# Fitting a nanobody to the helices and strands of a dinoflagellate phosphatase

A protein surface that mixes oily side chains, strand backbone and scattered charges asks several things of a binder at once. The binder must cover the hydrocarbon without stranding polar groups that were comfortable in water. That was the problem at this site on a protein-tyrosine-phosphatase from Dinophyceae, where the binder was a 122-residue nanobody. All structures and binding outcomes here came from computation, and none was measured.

Target sequence, possibly one domain of the protein: MLSWCKRACFEDDGVHYLRVPVRDEQGADLLTHLGDAVDFIDSALAAGGVVLVHCKHGQSRSASVVAAWLMKANGWNPQQSLAHLKHCRPRVSPNCGFLRQLELFYESLS

Starting nanobody: QVQLQESGGGSVQPGGSLTLSCAASGYTDGILMYGWFRQAPGKENEGVAAIYARTGRATYADSVKGRFTISRDNAKDTVYLRMNSLKPEDTAIYYCASYFLDISGFLFYGYWGQGTQVTVSS

Predicted starting complex, target first:
């Protein structure tokens, strides 16, 4: 799930959400959601917001979304993006199906 | 840990041009993206343009596309907004932003400058 709000004020009741309803399973379809998730992050940042990307354990689904954003923003391949995340968050471990889907997303960015 | 200083604002007649500058200092190595926002009197902040720090890919709001150009000088940690064909509706305080990712929490967040006024009137 992704959420963002405008930069802090005490009256901020306008949290915007994007649910990515994908189980952490090898056969689950994450790829069709990655474009929307990356665009959600970019749109929220362009609006001056703070964006939180999370899932239950922070190991597979949310890590895959953040890696996809880094591929677009930095021009990194999936391995470079995931290595960067693992350096600070060693439990990052997208499932094998998500790894394949990240490769497909990367190919679509070129 | 990052300070942003905007400059280059001012008054200009409709159809005129201005270039805004944003100098970043402090921990600039971690910046992933820069952006420009504006806030007109009585309105919410509007994103104007953004640029990825590493690839240089830029995006624009529809209202400024074709008239504004965001660019970055890698050597100077400076971001520019070239504004051409200015209209009265472009009148606003323009803010520079820089964006980071906190990997421990998967949190994207930013630092903003104090803003520079752009006024377009006859």
């Amino acid at each position: 799930m992704l959420s963002w709000c405008k930069r802090a004020c005490f009256e901020d009741d306008g949290v915007h959400y994007l649910r990515v309803p994908v189980r952490d399973e090898q056969g689950a379809d994450l790829l069709t959601h990655l474009g929307d998730a990356v665009d959600f992050i970019d749109s929220a940042l362009a609006a001056g917001g703070v964006v939180l990307v999370h899932c239950k354990h922070g190991q597979s689904r949310s890590a895959s979304v953040v890696a996809a954003w880094l591929m677009k923003a930095n021009g990194w391949n999936p391995q470079q993006s995931l290595a960067h995340l693992k350096h600070c968050r060693p439990r990052v471990s997208p499932n094998c199906g998500f790894l394949r889907q990240l490769e497909l997303f990367y190919e679509s960015l070129s | 840990q990052v300070q942003l200083q905007e400059s280059g604002g001012g008054s200009v007649q409709p159809g005129g041009s201005l270039t805004l500058s944003c100098a970043a200092s402090g921990y600039t190595d971690g910046i992933l993206m820069y952006g420009w926002f504006r806030q007109a009197p009585g309105k919410e902040n509007e994103g104007v343009a953004a640029i990825y720090a590493r690839t240089g890919r830029a995006t624009y709001a529809d209202s400024v596309k074709g008239r504004f150009t965001i660019s970055r000088d890698n050597a100077k940690d400076t971001v520019y907004l070239r504004m051409n064909s200015l209209k009265p509706e472009d009148t606003a305080i323009y803010y520079c932003a820089s964006y980071f990712l906190d990997i421990s929490g998967f949190l994207f967040y930013g630092y903003w400058g104090q803003g520079t006024q752009v006024t377009v009137s006859s």

Numbering runs sequentially along each chain, without an antibody scheme. A script chose the mutations, all in the nanobody, and each variant was built on and compared with the best design so far. At the start, the CDR3 loop lay along a target strand and against neighboring helices, while CDR2 met the region around the target's Asp42 and Asn74.

## Isoleucine 103 to valine, leucine 107 to arginine

In CDR3, Ile103 rested on the target's His84, Leu85 and Cys88, and its backbone hydrogen-bonded to Arg89. Leu107 touched target Val50 and Leu52. The two mutations boosted predicted affinity and were carried forward.

Val103 lay against target Leu85, Cys88 and Arg89, while Arg107 kept only Val50. These contacts did not explain the gain.

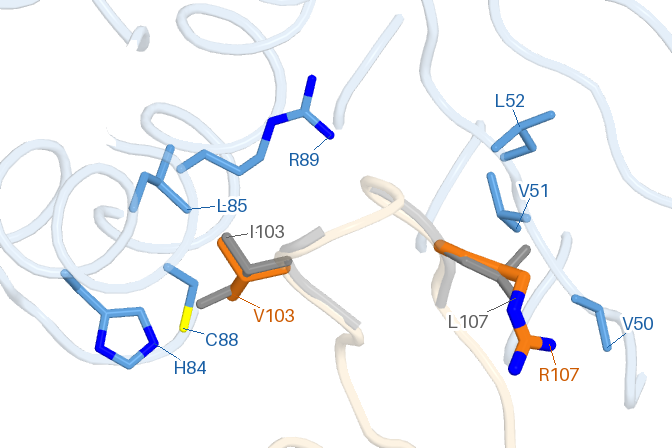
Isoleucine 103 to valine and leucine 107 to arginine near target Val50, Leu52, Leu85 and Cys88, with old side chains gray, new ones orange and target residues blue. Here and below, any dashes link polar atoms that lie close in one sampled model; some don't hold up in repeat predictions, and the text doesn't count them.

## Serine 104 to aspartate, phenylalanine 106 to tyrosine

Ser104 hydrogen-bonded through its backbone to target Arg89. Phe106 paired backbones with target Val53 and sat among Ser62, Ala63, Val66, Leu85 and Arg89. When the binder took on both mutations, its modelled engagement was preserved, and the best design so far stood.

Asp104 kept the backbone bond. Tyr106 added hydrogen bonds to target Arg89 and the Gly58 backbone, which may only have repaid the cost of taking its hydroxyl out of water.

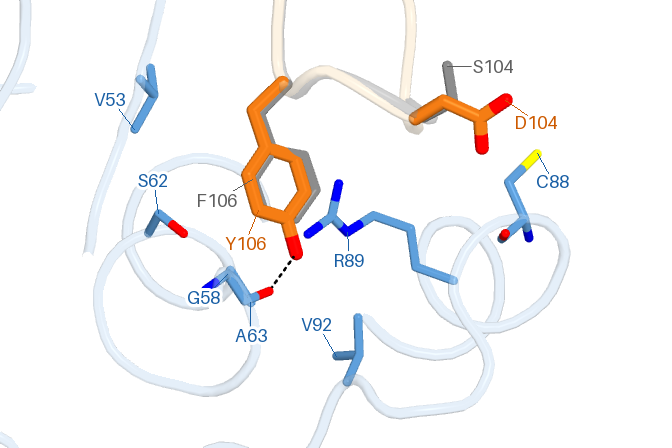
Serine 104 to aspartate and phenylalanine 106 to tyrosine near target Val53, Gly58 and Arg89.

## Tyrosine 52 to phenylalanine, arginine 54 to leucine, serine 104 to tryptophan

In CDR2, Tyr52 hydrogen-bonded to target Asp42 and touched Trp69, Lys72 and Ala73, while Arg54 leaned on Asn74. Ser104 held its backbone bond to target Arg89. In the prediction, this trio seemed to hurt binding, and it was dropped.

Leu54 added target Trp76 and Trp104 kept the backbone bond, but Phe52 touched only Ala73. The missing hydroxyl was a plausible culprit, since phenylalanine cannot donate that hydrogen bond to a carboxylate.

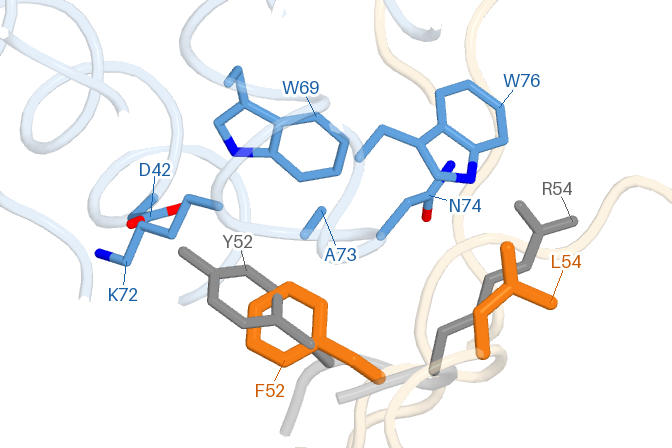
Tyrosine 52 to phenylalanine and arginine 54 to leucine near target Asp42, Ala73, Asn74 and Trp76.

## Threonine 55 to leucine, phenylalanine 106 to isoleucine, phenylalanine 108 to alanine

Thr55 hydrogen-bonded to the target's Ala73 backbone, and Phe106 filled the pocket by target Val66. Phe108 paired backbones with target Val51 and nestled among Ile41, Leu45, Val53 and Trp69. The target was predicted to find this variant a far looser partner, and it was discarded.

No reliable binding arrangement emerged. Removing both CDR3 rings probably hollowed out the hydrophobic core of the interface.

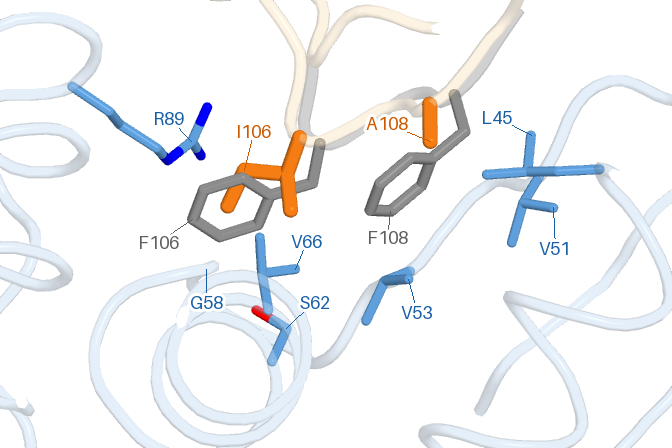
Phenylalanine 106 to isoleucine and phenylalanine 108 to alanine near target Leu45, Val51, Val53 and Val66.

## Arginine 57 to threonine, glycine 105 to isoleucine

Arg57 in CDR2 hydrogen-bonded to the target's Leu109 backbone, and Gly105 grazed target Leu52, Val53 and Arg89. The mutations made computed binding stronger, giving a new best design so far.

Thr57 had no lasting contact, and Ile105 remained marginal, so the contacts offered no explanation. Replacing a flexible glycine might have steadied the loop.

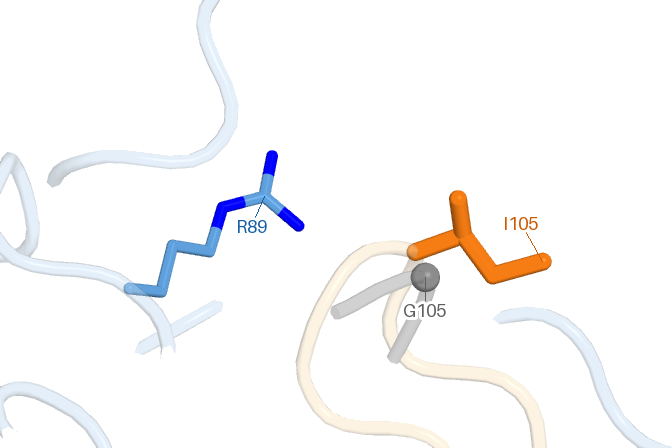
Glycine 105 to isoleucine beside target Arg89.

## Tyrosine 52 to lysine, threonine 55 to tryptophan

Tyr52 was hydrogen-bonded to target Asp42, and Thr55 to the Ala73 backbone. With this variant, binding was expected to fall far below the best design so far, which stayed in place.

Lys52 formed a salt bridge with target Asp42 but came close to the positive Lys72, so repulsion may have offset the attraction. Trp55 lost the hydrogen bond and lay on target Asn74 and Gly75.

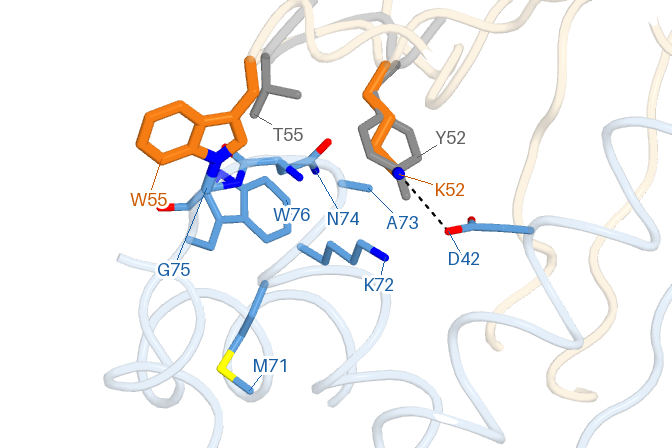
Tyrosine 52 to lysine and threonine 55 to tryptophan near target Asp42, Lys72, Asn74 and Gly75.

## Threonine 55 to isoleucine, tyrosine 99 to phenylalanine, phenylalanine 106 to tyrosine

Thr55 and CDR3's Tyr99 hydrogen-bonded to the target backbone at Ala73 and Leu45, respectively. Phe106 occupied its pocket beside target Val53. These mutations raised predicted affinity, and all three were carried forward.

Ile55 settled against target Ala73 and Asn74, and Phe99 against Leu45 and Gly48, each giving up a hydrogen bond for closer packing. Tyr106 again bonded to target Gly58 and Arg89. Since that mutation had brought no gain alongside Asp104, the other two may have mattered more, though neither was isolated.

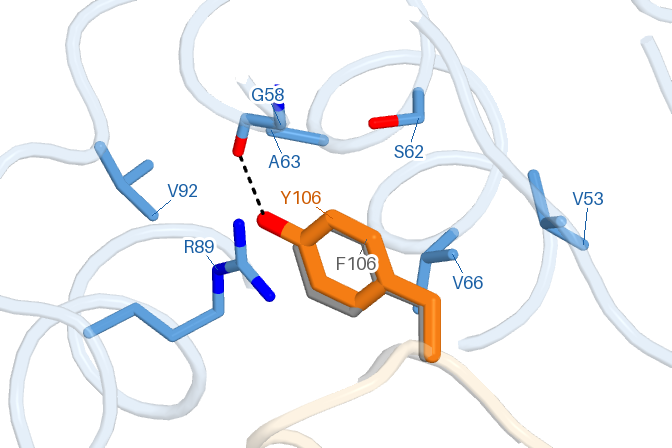
Phenylalanine 106 to tyrosine among target Val53, Gly58, Val66 and Arg89.

## Tyrosine 52 to phenylalanine, tyrosine 106 to phenylalanine, phenylalanine 108 to histidine

Tyr52 bonded to target Asp42, Tyr106 bonded to Gly58 and Arg89, and Phe108 sat among Ile41, Leu45, Val51 and Trp69. On taking these mutations, the binder's predicted engagement was severely impaired, so they were abandoned.

The complex could not be modelled with confidence. Phe106 had served earlier designs, so suspicion fell on the lost hydroxyl at 52 and on placing polar histidine in an oily pocket.

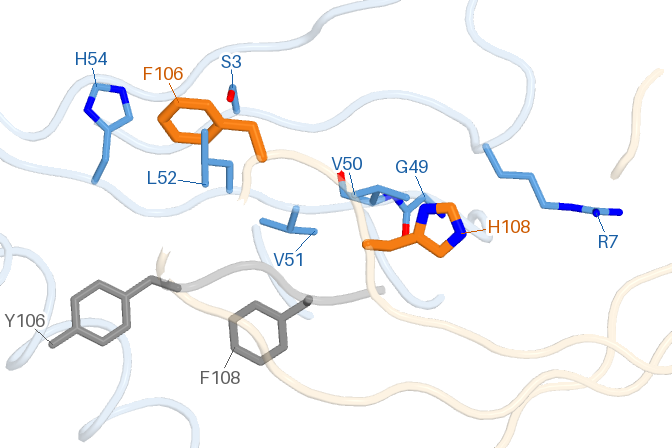
Tyrosine 106 to phenylalanine and phenylalanine 108 to histidine, overlaid on the earlier design's pose, near target Val50, Val51 and Leu52.

## Tyrosine 52 to isoleucine, isoleucine 55 to phenylalanine

Tyr52 spanned target Asp42, Lys72 and Ala73, and Ile55 covered Ala73 and Asn74. This pair seemed to hurt modelled binding badly and was not kept.

Ile52 reached only target Ala73 and Asn74, while Phe55 moved to Asn74 and Gly75. The binder's Met33 and Phe37 also lost contacts, suggesting that the nanobody had shifted without its tie to target Asp42.

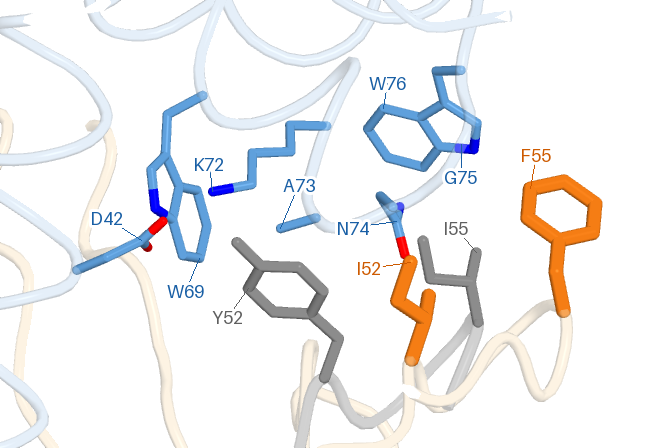
Tyrosine 52 to isoleucine and isoleucine 55 to phenylalanine near target Asp42, Ala73, Asn74 and Gly75.

## Valine 103 to aspartate, tyrosine 106 to leucine

Val103 touched target Leu85, Cys88 and Arg89, next to the pocket filled by Tyr106. The target was predicted to find this variant a looser partner, and it was set aside.

Asp103 hydrogen-bonded to target His84 but left Leu85. Leu106 kept the backbone pairing yet lost its side-chain hydrogen bonds and its reach to target Gly58, Ala63 and Leu85. It probably underfilled a space suited to a ring.

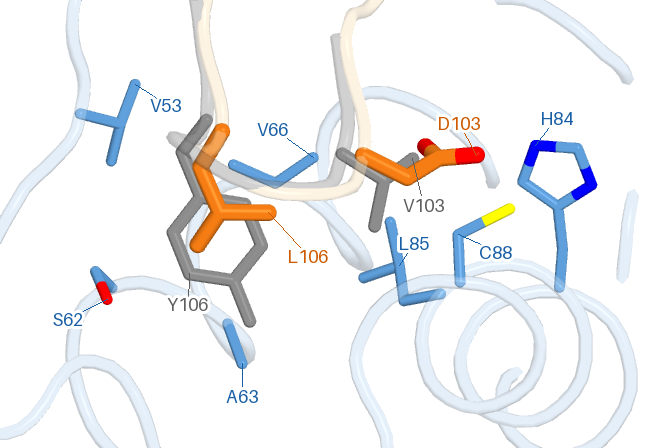
Valine 103 to aspartate and tyrosine 106 to leucine near target Ser62, Val66, His84 and Leu85.

## Leucine 32 to serine, leucine 101 to isoleucine, serine 104 to arginine

Leu32 in CDR1 touched target Trp69, Leu101 in CDR3 touched Val66 and Leu70, and Ser104's backbone bonded to Arg89. The mutations made predicted binding weaker and were dropped.

Ser32 still met target Trp69 and Arg104 kept the backbone bond, but Ile101 lost Leu70. Thinner hydrophobic cover may have been responsible.

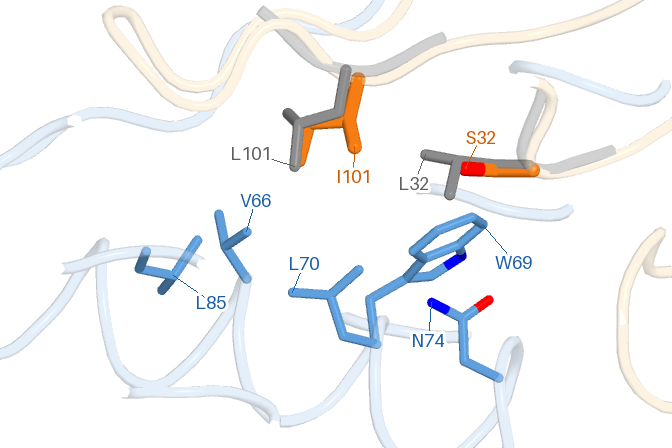
Leucine 32 to serine and leucine 101 to isoleucine near target Val66, Trp69 and Leu70.

## Arginine 54 to methionine, isoleucine 55 to arginine, phenylalanine 108 to leucine

Arg54 and Ile55 shared target Asn74, while Phe108 filled the pocket by Ile41 and Trp69. Binding was expected to decrease sharply relative to the best design so far, which was retained.

Met54 and Leu108 kept their predecessors' partners, whereas Arg55 moved against target Gly75 and the like-charged Lys72. Repulsion may have contributed, as may leucine's smaller surface, since touching the same residues need not mean filling the same space.

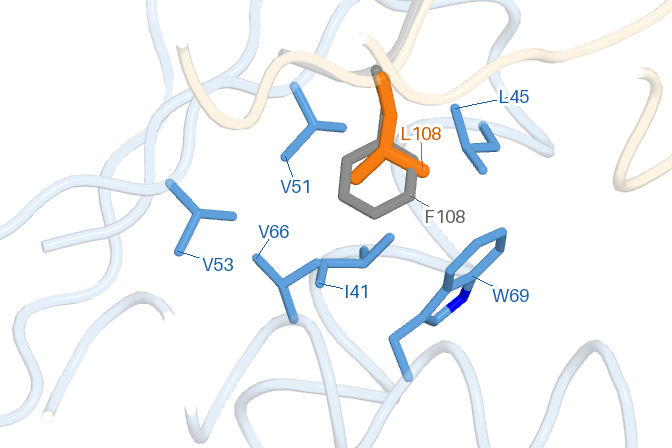
Phenylalanine 108 to leucine among target Ile41, Leu45, Val51 and Trp69.

## Arginine 54 to alanine, phenylalanine 108 to proline

Arg54 touched only target Asn74, while Phe108 combined pocket packing with backbone pairing to target Val51. The mutations severely compromised predicted affinity and were discarded.

No dependable pose was found. Proline was the likelier cause, because it lacks both the aromatic ring and the backbone NH used in strand pairing.

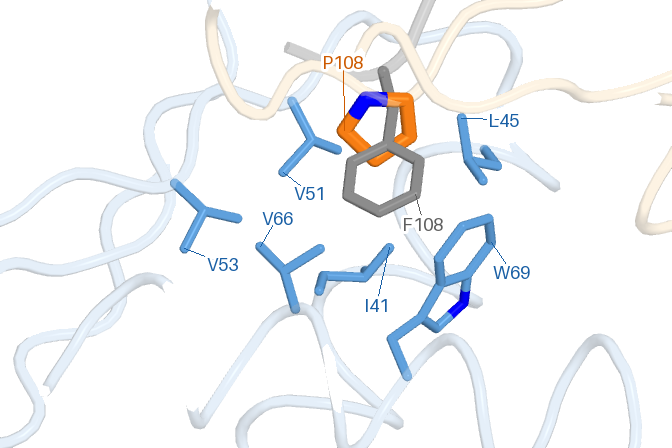
Phenylalanine 108 to proline near target Ile41, Leu45, Val51 and Trp69.

## Tyrosine 52 to serine, tyrosine 106 to glycine

Tyr52 reached target Asp42, and Tyr106 stretched from target Val53 to Arg89. With these mutations, the binder's computed engagement was heavily impaired, leaving the best design so far unchanged.

The prediction settled on no trustworthy complex, probably because two separate anchors had been removed together.

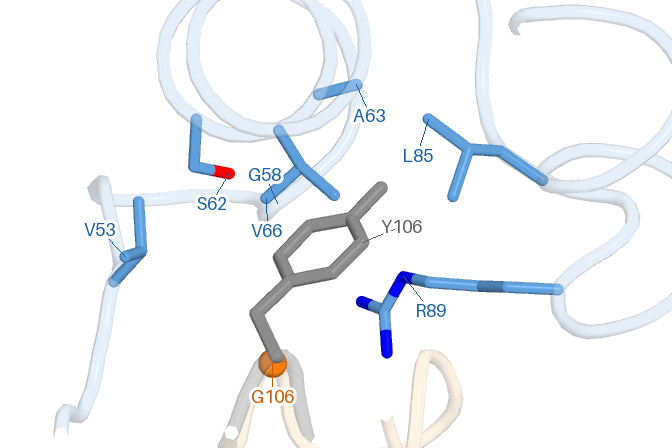
Tyrosine 106 to glycine near target Val53, Val66, Leu85 and Arg89.

## Tyrosine 52 to serine, serine 104 to leucine

Tyr52 hydrogen-bonded to target Asp42, and Ser104's backbone to Arg89. The pair seemed to do great harm to predicted binding and was dropped.

Leu104 kept its bond and added target Cys88. Ser52 bonded to the target's Ala73 backbone in place of Asp42, suggesting that a hydroxyl needed tyrosine's length to be useful here.

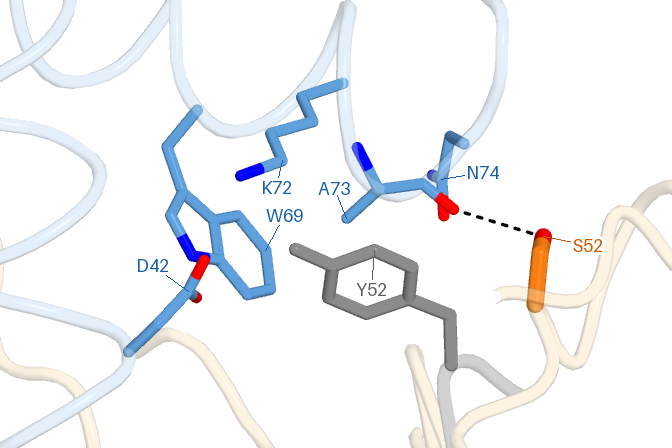
Tyrosine 52 to serine near target Asp42, Lys72 and Ala73.

## Methionine 33 to tyrosine, valine 103 to glutamate

Met33 in CDR1 lay on target Leu45, and Val103 on Leu85, Cys88 and Arg89. The target was expected to find this variant a looser partner, so it was not kept.

Tyr33 retained target Leu45. Glu103 hydrogen-bonded to target His84, as aspartate had, while the binder's Tyr52 lost some packing. That bond may not have covered the cost of placing a carboxylate against target Leu85 and Cys88.

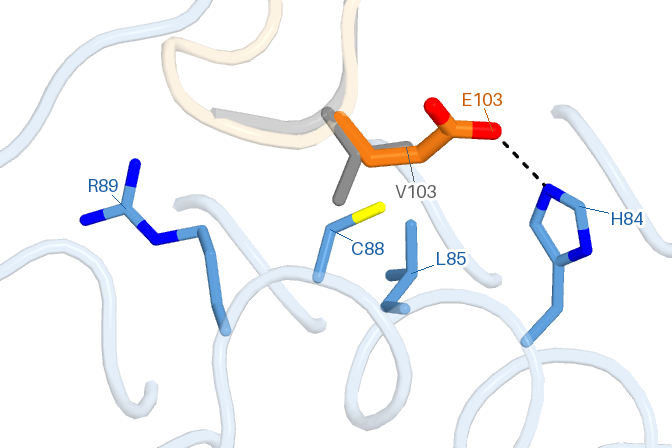
Valine 103 to glutamate near target His84, Leu85, Cys88 and Arg89.

## Isoleucine 55 to aspartate, phenylalanine 99 to tryptophan

Ile55 covered target Ala73 and Asn74, and Phe99 covered Leu45 and Gly48. The mutations made modelled binding much weaker and were abandoned.

Asp55 only brushed target Lys72 and Ala73, and Trp99 lost Gly48. The aspartate may have preferred water, and the larger ring may have fitted poorly.

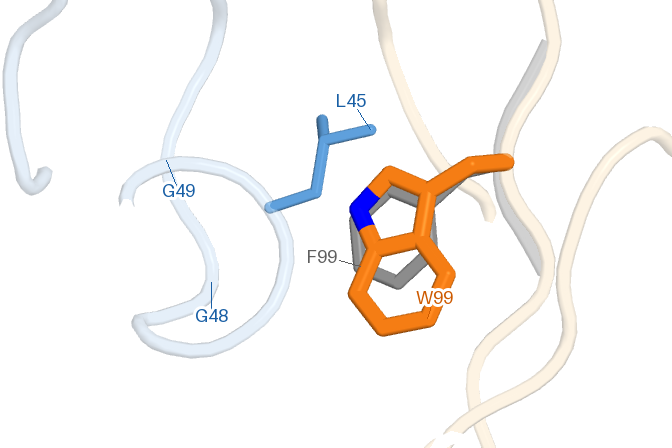
Phenylalanine 99 to tryptophan near target Leu45, Gly48 and Gly49.

## Tyrosine 106 to phenylalanine, arginine 107 to leucine

Tyr106 hydrogen-bonded to target Gly58 and Arg89, and Arg107 touched Val50. With both starting residues restored, binding was expected to stay about level, and the best design so far remained.

Phe106 lost those bonds but kept most of the packing, and Leu107 regained target Leu52. This again suggested that the ring at 106 mattered more than its hydroxyl.

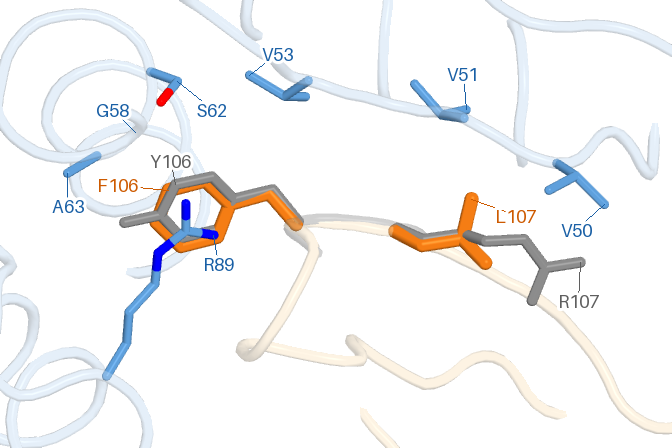
Tyrosine 106 to phenylalanine and arginine 107 to leucine near target Val50, Val53, Gly58 and Arg89.

## Valine 103 to glycine, isoleucine 105 to glutamine

Val103 rested on target Leu85, Cys88 and Arg89, while Ile105 skimmed Leu52, Val53 and Arg89. The mutations largely spared predicted affinity but were not adopted.

Both new residues made only glancing contact. Packing at 103 therefore looked dispensable, and the acidic residues there may have been costly mainly for their charge.

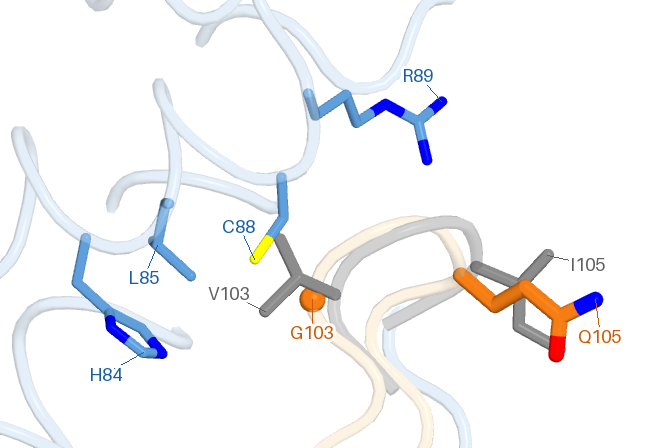
Valine 103 to glycine and isoleucine 105 to glutamine near target Leu85, Cys88 and Arg89.

## The resulting design and what the target wanted

The best design overall was the seventh variant, which carried Ile55, Thr57, Phe99, Val103, Ile105, Tyr106 and Arg107. Its predicted binding was far better than the starting nanobody's, and its interface was modelled confidently.

Final nanobody: QVQLQESGGGSVQPGGSLTLSCAASGYTDGILMYGWFRQAPGKENEGVAAIYARIGTATYADSVKGRFTISRDNAKDTVYLRMNSLKPEDTAIYYCASFFLDVSIYRFYGYWGQGTQVTVSS

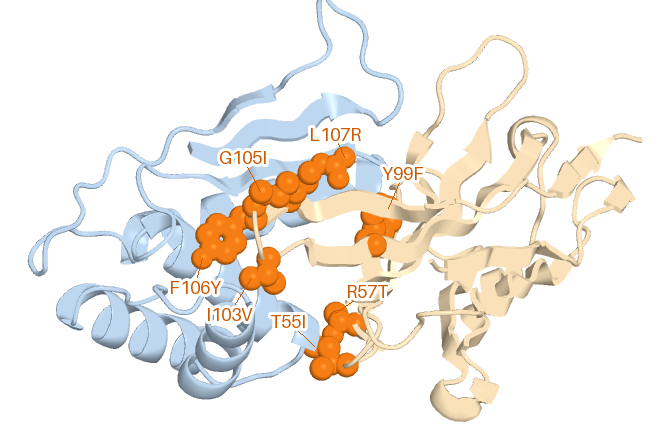
The final complex, with the target pale blue, the binder pale orange and side chains that differ from the start as orange spheres.

The predictions favored three aromatic anchors on the binder. Phe108 filled the pocket by target Ile41, Leu45 and Trp69, and either tyrosine or phenylalanine at 106 filled the one by Val66 and Leu85. Both positions also paired with the target's strand backbone. Tyr52 supplied a ring and a hydroxyl that reached target Asp42. Every variant replacing Tyr52 or Phe108 fared worse, although each carried other mutations too.

Around those anchors, the predictions favored moderate hydrophobic side chains on the binder: isoleucine at 55, phenylalanine at 99 and leucine at 32 and 101. Positions 103 and 105 tolerated varied sizes, 107 accepted leucine or arginine, and 104 bonded mainly through its backbone. The choices to avoid, as predicted, were nonaromatic residues at 106, proline or a polar ring at 108, acids at 103, bulky or charged residues at 55, and positive charge beside the target's Lys72.